Editing a nanobody against a RodZ-like domain

The target is the cytoskeleton protein RodZ-like C-terminal domain-containing protein from Rhodospirillaceae.

Target sequence, possibly one domain of the protein: MLAAQGEARVVLRATSDSWILLRRNGALVVRRLLRKGDVYAVPDAEGLTLSVNESGGVEVYVDGRRASGGGGRNGIHLDPNRLKSGH

Starting nanobody, numbered sequentially rather than by an antibody scheme: QVQLVESGGGLAKPGGSLRLSCVATGTVSNILFMGWYRQAPGKDRELVAEIASDGSTLYADSVKGRFTISRDDAKNAVYLQMSDLKSEDTAVYYCNIILYTRIGGRAYVYTYWGQGTRVTVSS

Here is the predicted structure of the unmutated complex.
Amino acid sequence: MLAAQGEARVVLRATSDSWILLRRNGALVVRRLLRKGDVYAVPDAEGLTLSVNESGGVEVYVDGRRASGGGGRNGIHLDPNRLKSGH
Amino acid sequence: QVQLVESGGGLAKPGGSLRLSCVATGTVSNILFMGWYRQAPGKDRELVAEIASDGSTLYADSVKGRFTISRDDAKNAVYLQMSDLKSEDTAVYYCNIILYTRIGGRAYVYTYWGQGTRVTVSS
Repeated sequence: MLAAQGEARVVLRATSDSWILLRRNGALVVRRLLRKGDVYAVPDAEGLTLSVNESGGVEVYVDGRRASGGGGRNGIHLDPNRLKSGH
Repeated sequence: QVQLVESGGGLAKPGGSLRLSCVATGTVSNILFMGWYRQAPGKDRELVAEIASDGSTLYADSVKGRFTISRDDAKNAVYLQMSDLKSEDTAVYYCNIILYTRIGGRAYVYTYWGQGTRVTVSS
């Protein structure tokens, strides 16, 4: 399934079948399987961290452009301003 | 609104070729991703190929080396060149695009699907 639609500055693109975990303040808010090619829009991404079960299995886009520093697998901050700054 | 116009499907023999086209019309903004999915009877829909705005591509393992995706942003079009076709490529092929747009200073993501074009590979 796919269809990401709505207000979102951050978008995830699965490059392989990947389990994603989104946490806010340590609490799990999303656990979801993304199939290769799936696009997942992340509304309200401020304060969220992303963990992926496979390194490089998910690419992060912010404001329509691929984020340069967002390619790890554990605890990636999804705050839009952090992603745009490359930290 | 955006409409997707798909073409190029049809009947092919094993080893043959087909070229699928999909053109987005209407109020088309920045297209972040363009791609093709397929669904055979009794099976789940699966990715065939996808191409991002930066030109990076993804392919299903089953089509690597046989299919090539490309996009033409001036025409808002995506193409799938299908070569060395096999019976397992028989499916309905769906064009998919993901748009990124700004409205009133806010960022929005929209997804659109084509109606599907049938590809049949049989001797």

All structures and binding effects described here are computed predictions, not measurements.

1. A107S+Y108E, in the binder's CDR3, is predicted to impair binding severely, so the starting design remains the current lead. Binder A107 originally forms a backbone hydrogen bond with target A8 and rests against R9, while binder Y108 lies over target G6 and E7. The mutant cannot be placed reliably on the target. A glutamate beside target E7 could be repelled, but the effects of the two edits cannot be separated.

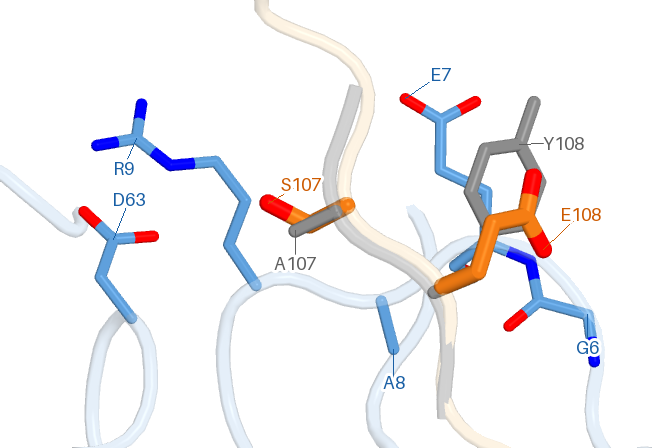
A107S+Y108E, with old side chains in gray, new ones in orange, and target G6, E7, A8, R9 and D63 in blue. Here and below, any dashes link polar atoms that lie close in one sampled model; the description keeps to bonds found in a majority of the models.

2. The CDR3 mutant V109L+T111I is expected to be a much weaker binder and is dropped. In the current lead, V109 touches target A4 and pairs its backbone with target G6, while binder T111 only grazes target A3 through Q5. No dependable binding arrangement emerges for the mutant, so there are no new contacts to explain why such small enlargements cost so much.

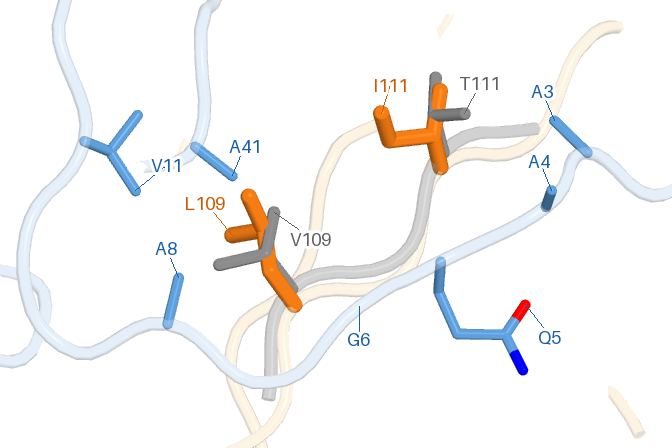
V109L+T111I beside target A3, A4, Q5, G6 and V11.

3. With R106H+A107K in CDR3, the nanobody is less likely to bind, by the model, and neither edit is kept. Binder H106 still touches target E7, but a hydrogen bond replaces the arginine's salt bridge. Binder K107 retains the backbone bond to target A8 and gains a salt bridge with D63, yet sits near the target's positive R9. That repulsion and the lost charge pair may outweigh the gain.

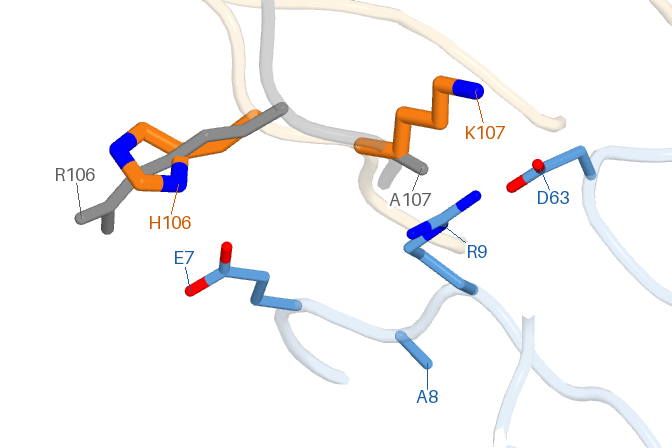
R106H+A107K with target E7, A8, R9 and D63.

4. F33W, in CDR1, is predicted to be highly damaging and is rejected. Binder F33 nestles against target R13, V39 and Y61, whereas the tryptophan mutant has no convincing placement. Because this edit comes alone, the loss belongs to position 33. The site probably accommodates a single aromatic ring better than the larger indole.

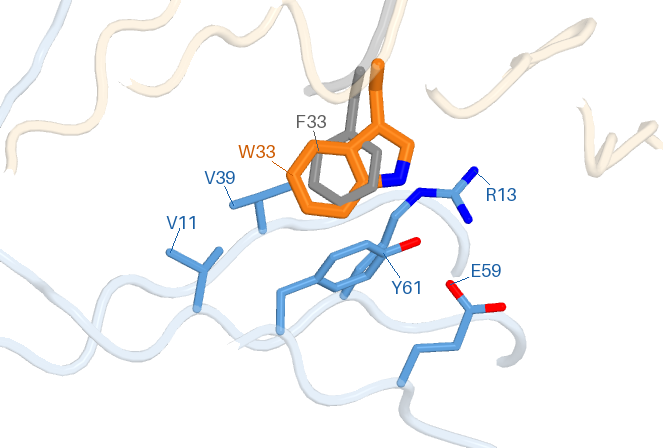
F33W among target V11, R13, V39, E59 and Y61.

5. N30R+I98V is predicted to improve binding, and this mutant becomes the current lead. In CDR1, N30 has no lasting contact, while R30 hydrogen-bonds to the backbone of target G64 despite the like charge of target R65 nearby. In CDR3, the smaller V98 preserves the contact with target V39. Elsewhere, binder L32 loses touch with target Y61. The new hydrogen bond is a plausible benefit, though either edit could be responsible.

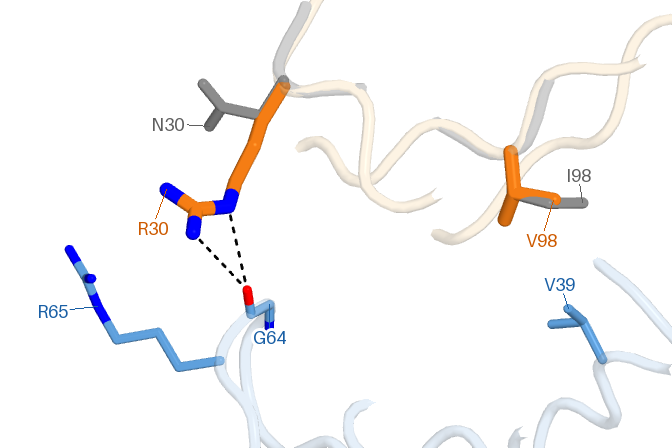
N30R+I98V with target V39, G64 and R65.

6. L58V+Y108T makes binding far less likely, by the model, and the current lead stands. In CDR2, L58 lies against target R13, T15 and K36, and the shorter valine no longer reaches R13. In CDR3, Y108 covers target G6 and E7, whereas threonine merely brushes G6. Both edits remove contact surface, which a new backbone hydrogen bond between binder E50 and target R13 apparently cannot offset.

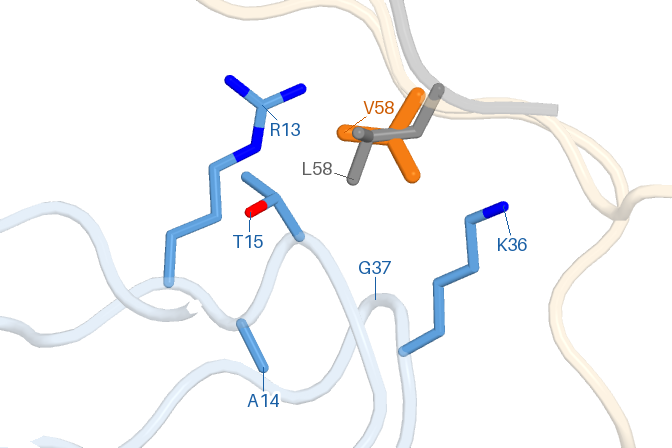
L58V beside target R13, T15, K36 and G37.

7. A much weaker binder is expected from L58F+R106K, so it is set aside. The edits replace the CDR2 leucine lying across target R13, T15 and K36, and the CDR3 arginine paired with target E7. The model finds no trustworthy complex. Keeping hydrophobicity at one position and charge at the other is not enough here, perhaps because shape matters at one or both.

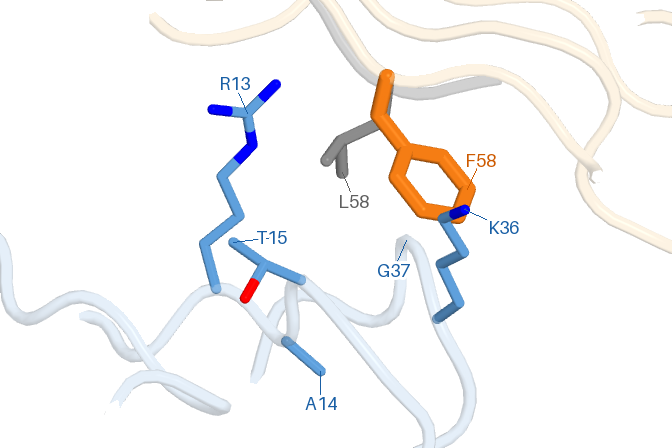
L58F laid onto the earlier design's pose, near target R13, T15 and K36.

8. The CDR3 mutant Y112R is expected to be a stronger binder and takes over as the current lead. The tyrosine has no persistent contact, and the arginine only skims target Q5. Other contacts appear, however: binder R30 settles against target G64, framework Y37 against target M1, and binder V98 against target L2. The benefit may therefore be indirect, arising from a better fit around the target's N-terminal segment.

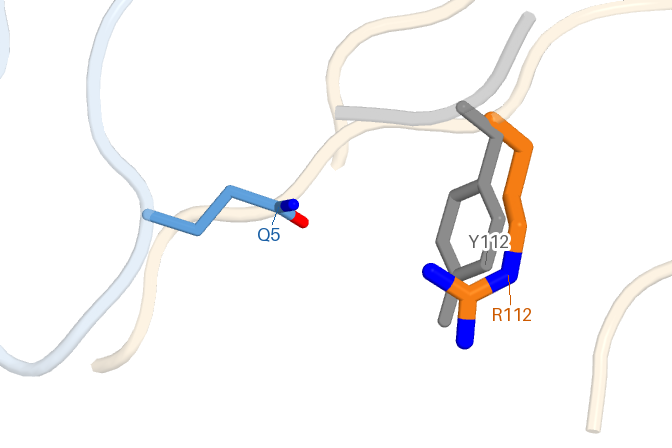
Y112R next to target Q5.

9. A107R+V109L, in CDR3, is predicted to be very damaging and is not carried forward. Binder R107 forms a salt bridge with target D63, and binder L109 touches target A41 as well as V11. However, the backbone hydrogen bonds to target A8 and G6 disappear. Binder R30 also lets go of target G64, and binder D54 of target R66. New side-chain contacts seem a poor exchange for the backbone pairing that positions the loop.

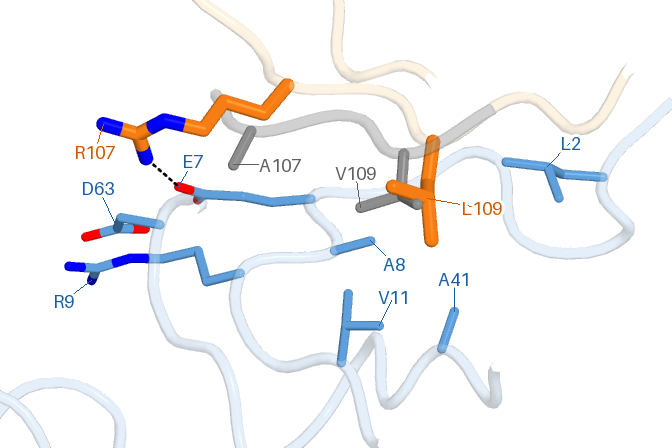
A107R+V109L with target A8, R9, V11, A41 and D63.

10. Y100F+T111D, also in CDR3, is predicted to be advantageous, and both edits enter the current lead. Binder F100 rests on target D63 and G64 as the tyrosine did, so those contacts need no hydroxyl. Binder D111 keeps the contact with target L2 and the backbone hydrogen bond to Q5, but no longer presses against Q5. Binder V109 now reaches target L2. A subtle loop adjustment may explain the gain, which cannot be assigned to either edit alone.

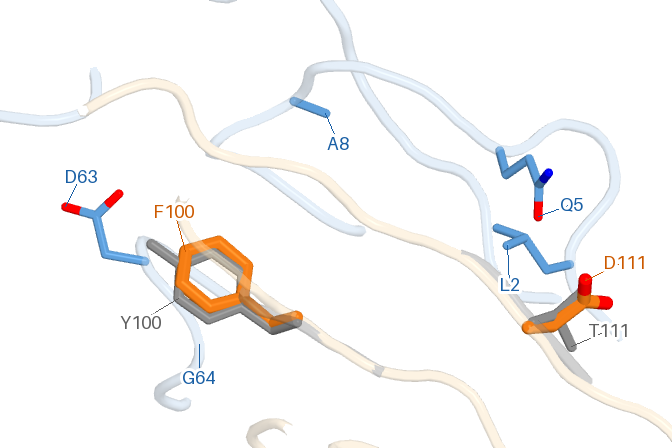
Y100F+T111D with target L2, Q5, D63 and G64.

11. D111V is predicted to impair binding, so the aspartate stays. The CDR3 valine preserves the backbone bond to target Q5 but leans on target A3 and Q5 instead of L2. Binder V109 loses target L2 too, and binder Y110 loses target Q5. Although some contacts form elsewhere, a branched hydrophobic residue here appears to seat the target's N-terminal segment less favorably.

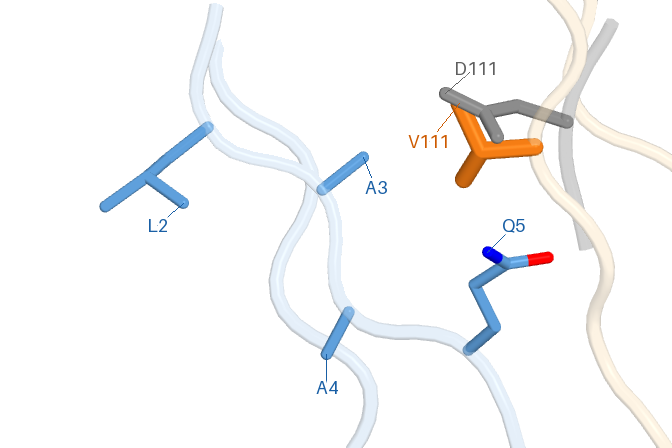
D111V beside target L2, A3, A4 and Q5.

12. L58I, in CDR2, is predicted to be tolerated, with essentially no change, and the current lead keeps its leucine. Isoleucine maintains the contacts with target R13 and T15 and adds one with K36. A side chain of the same size and character seems to serve equally well, and an extra contact need not bring a benefit.

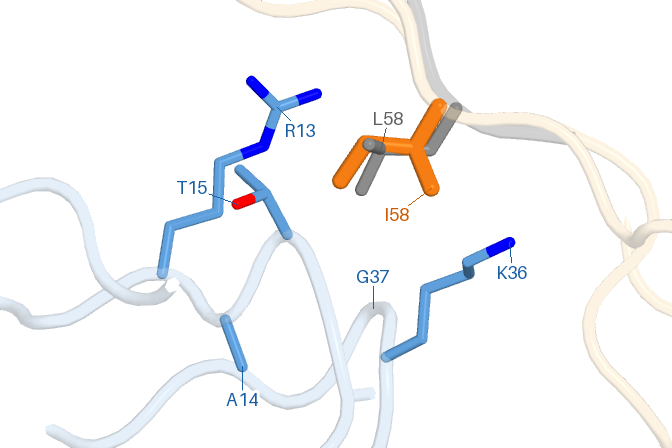
L58I near target R13, T15, K36 and G37.

13. By the model, the V109F mutant is less likely to bind, and it is discarded. The backbone bond from this CDR3 position to target G6 survives, as does the contact with V11, but the ring meets target A8 and R9 instead of L2. Binder R102 also ends up near the like-charged target K84. The compact valine may fit better between target L2 and V11.

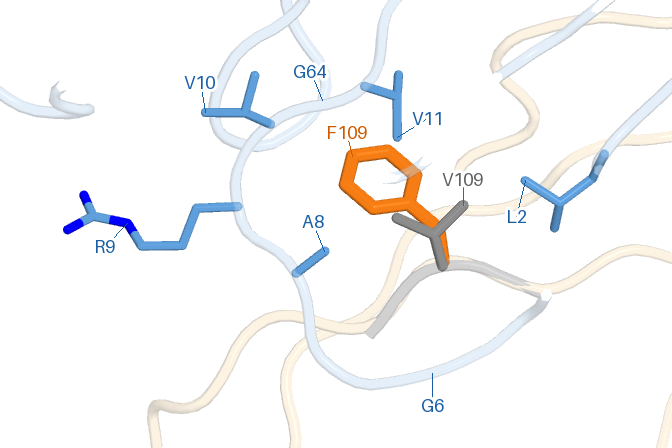
V109F among target L2, G6, A8, R9 and V11.

14. R30H+L58K is predicted to impair binding greatly, leaving the current lead unchanged. Before the edits, R30 in CDR1 touches target G64, and L58 in CDR2 lies against target R13 and T15. Afterwards, the binder's position is too uncertain to interpret. Lysine would bring positive charge near target R13 and K36, a possible cause, although the histidine may contribute.

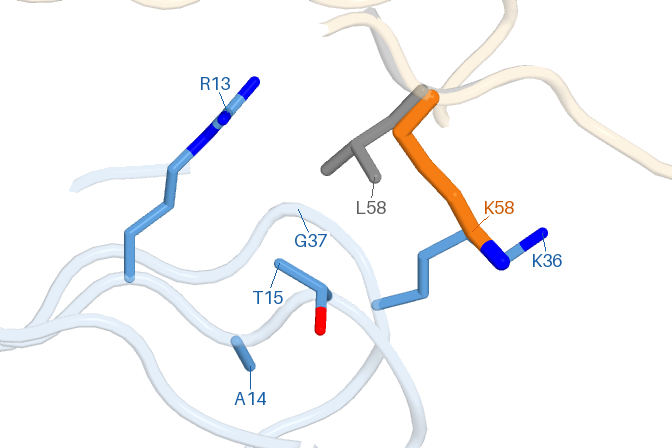
L58K laid onto the earlier design's pose, with target R13, T15 and K36.

15. The L32Q+D54E mutant is expected to be a weaker binder and is not retained. In CDR1, glutamine touches target G64 just as leucine does. In CDR2, D54 forms a salt bridge with target R66, whereas the longer E54 only rests against it, hydrogen-bonds to target Y61 and approaches the negative target E59. The extra methylene may carry the charge to a less suitable spot, though this edit is not tested alone.

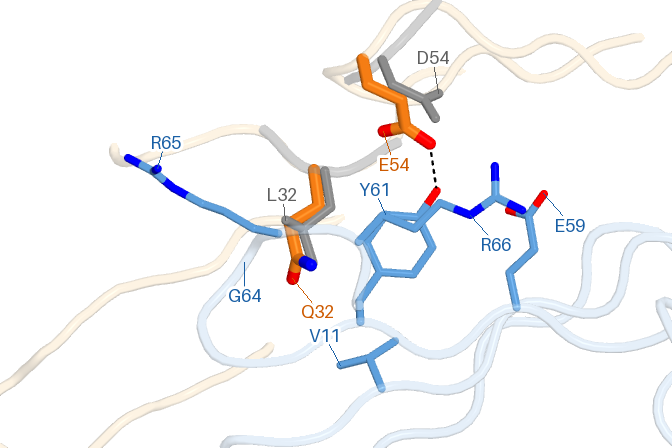
L32Q+D54E with target E59, Y61, G64 and R66.

16. A107P+R112Y, in CDR3, is predicted to be damaging, and the current lead is kept. Binder P107 retains the backbone bond with target A8 and touches E7, A8 and R9. Restoring tyrosine at binder position 112 removes a faint contact with target Q5. These contacts do little to explain the loss, but it agrees with the earlier predicted benefit of Y112R alone.

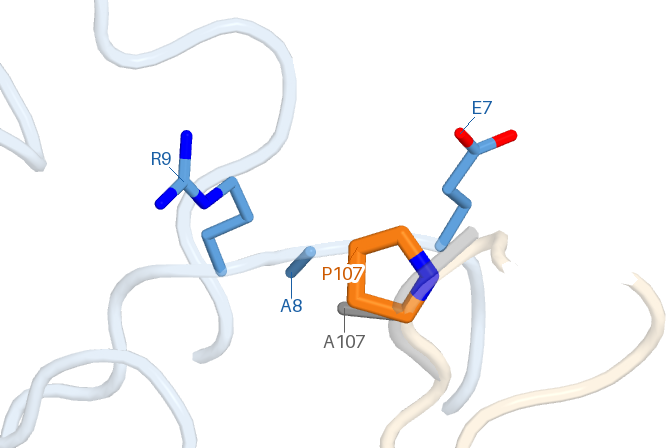
A107P beside target E7, A8 and R9.

17. With F100Y+D111I in CDR3, the nanobody is expected to be a far weaker binder, so both edits are dropped. Binder Y100 keeps the contacts with target D63 and G64. Binder I111 holds on to target L2 and the backbone bond to Q5, and now presses against Q5 as well. Elsewhere, binder Y37 switches its hydrogen bond from target M1 to G37, binder V109 loses target L2, and binder R30 loses target G64. As with D111V, a disturbed fit at the target's N-terminus is a reasonable suspect.

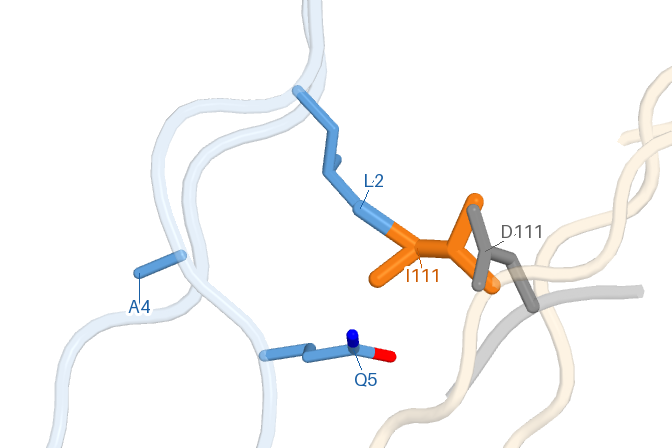
D111I with target L2, A4 and Q5.

18. L32W+V98L leaves the nanobody much less likely to bind, by the model, and is rejected. In the current lead, L32 in CDR1 touches target G64 and V98 in CDR3 touches target L2. The mutant yields no credible bound structure. Both edits add bulk, so crowding at either site is possible.

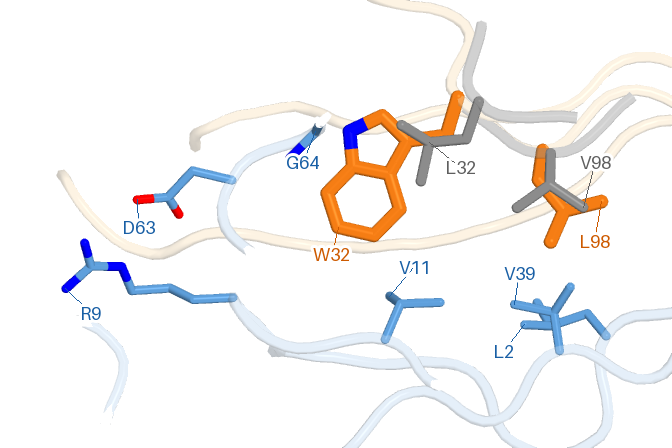
L32W+V98L near target L2, V11, V39 and G64.

19. R30S, in CDR1, is predicted to be tolerated, leaving binding about the same, and the current lead retains R30. Serine gives up the contact with target G64 but also removes a positive charge near target R65, and these effects may cancel. The arginine thus seems dispensable in this background, a caution against crediting it alone for the gain from N30R+I98V.

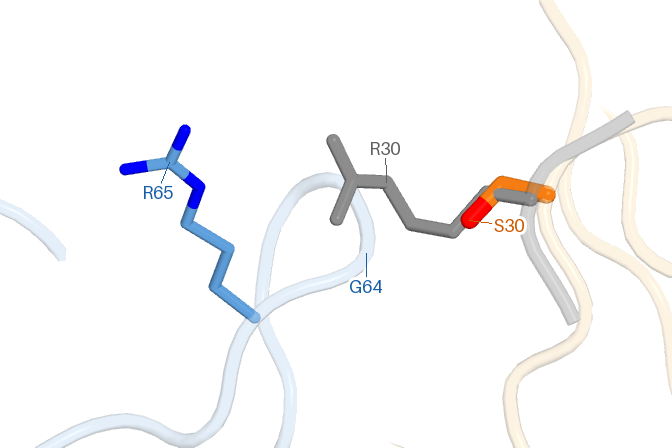
R30S beside target G64 and R65.

The best design overall is mutant 10, which carries N30R+I98V+Y100F+T111D+Y112R relative to the start. It is expected to be a much stronger binder than the starting nanobody, and its interface is modelled with confidence.

Final sequence: QVQLVESGGGLAKPGGSLRLSCVATGTVSRILFMGWYRQAPGKDRELVAEIASDGSTLYADSVKGRFTISRDDAKNAVYLQMSDLKSEDTAVYYCNIVLFTRIGGRAYVYDRWGQGTRVTVSS

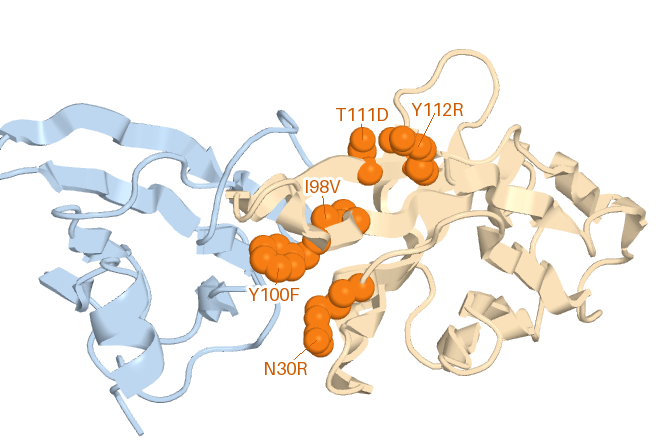
The whole final complex, with the target in pale blue, the binder in pale orange and the side chains that differ from the start as orange spheres.

Against this target, the predictions favor a CDR3 that follows the target's N-terminal segment, with binder positions 107, 109 and 111 making backbone hydrogen bonds to target A8, G6 and Q5. The preferred side chains are a small alanine at 107, a compact valine at 109 and aspartate rather than a branched hydrophobic residue at 111. Arginine is favored over tyrosine at 112, despite little direct contact. Around these positions, binder R106 and Y108 engage target E7, binder V98 meets target L2, and the ring of binder F100 covers target D63 and G64.

On the target's strands, the predictions favor phenylalanine at binder position 33, against target R13, V39 and Y61, and leucine or isoleucine at binder position 58, against target R13 and T15. The binder's acidic E50, D54 and D61 pair with target R13, R66 and K36, respectively, although E50 and D61 are never varied. Binder position 30 accepts either arginine or serine.

The clearest things to avoid, each predicted from a single edit, are tryptophan at binder position 33, phenylalanine at 109 and valine at 111. Paired edits add less certain warnings against long basic residues at 107, leucine at 109, loss of the ring at 108, a longer acid at 54 and extra bulk at 32 and 98. Overall, the predictions favor preserving the backbone pairing and the fit around target L2 over adding side-chain contacts at their expense.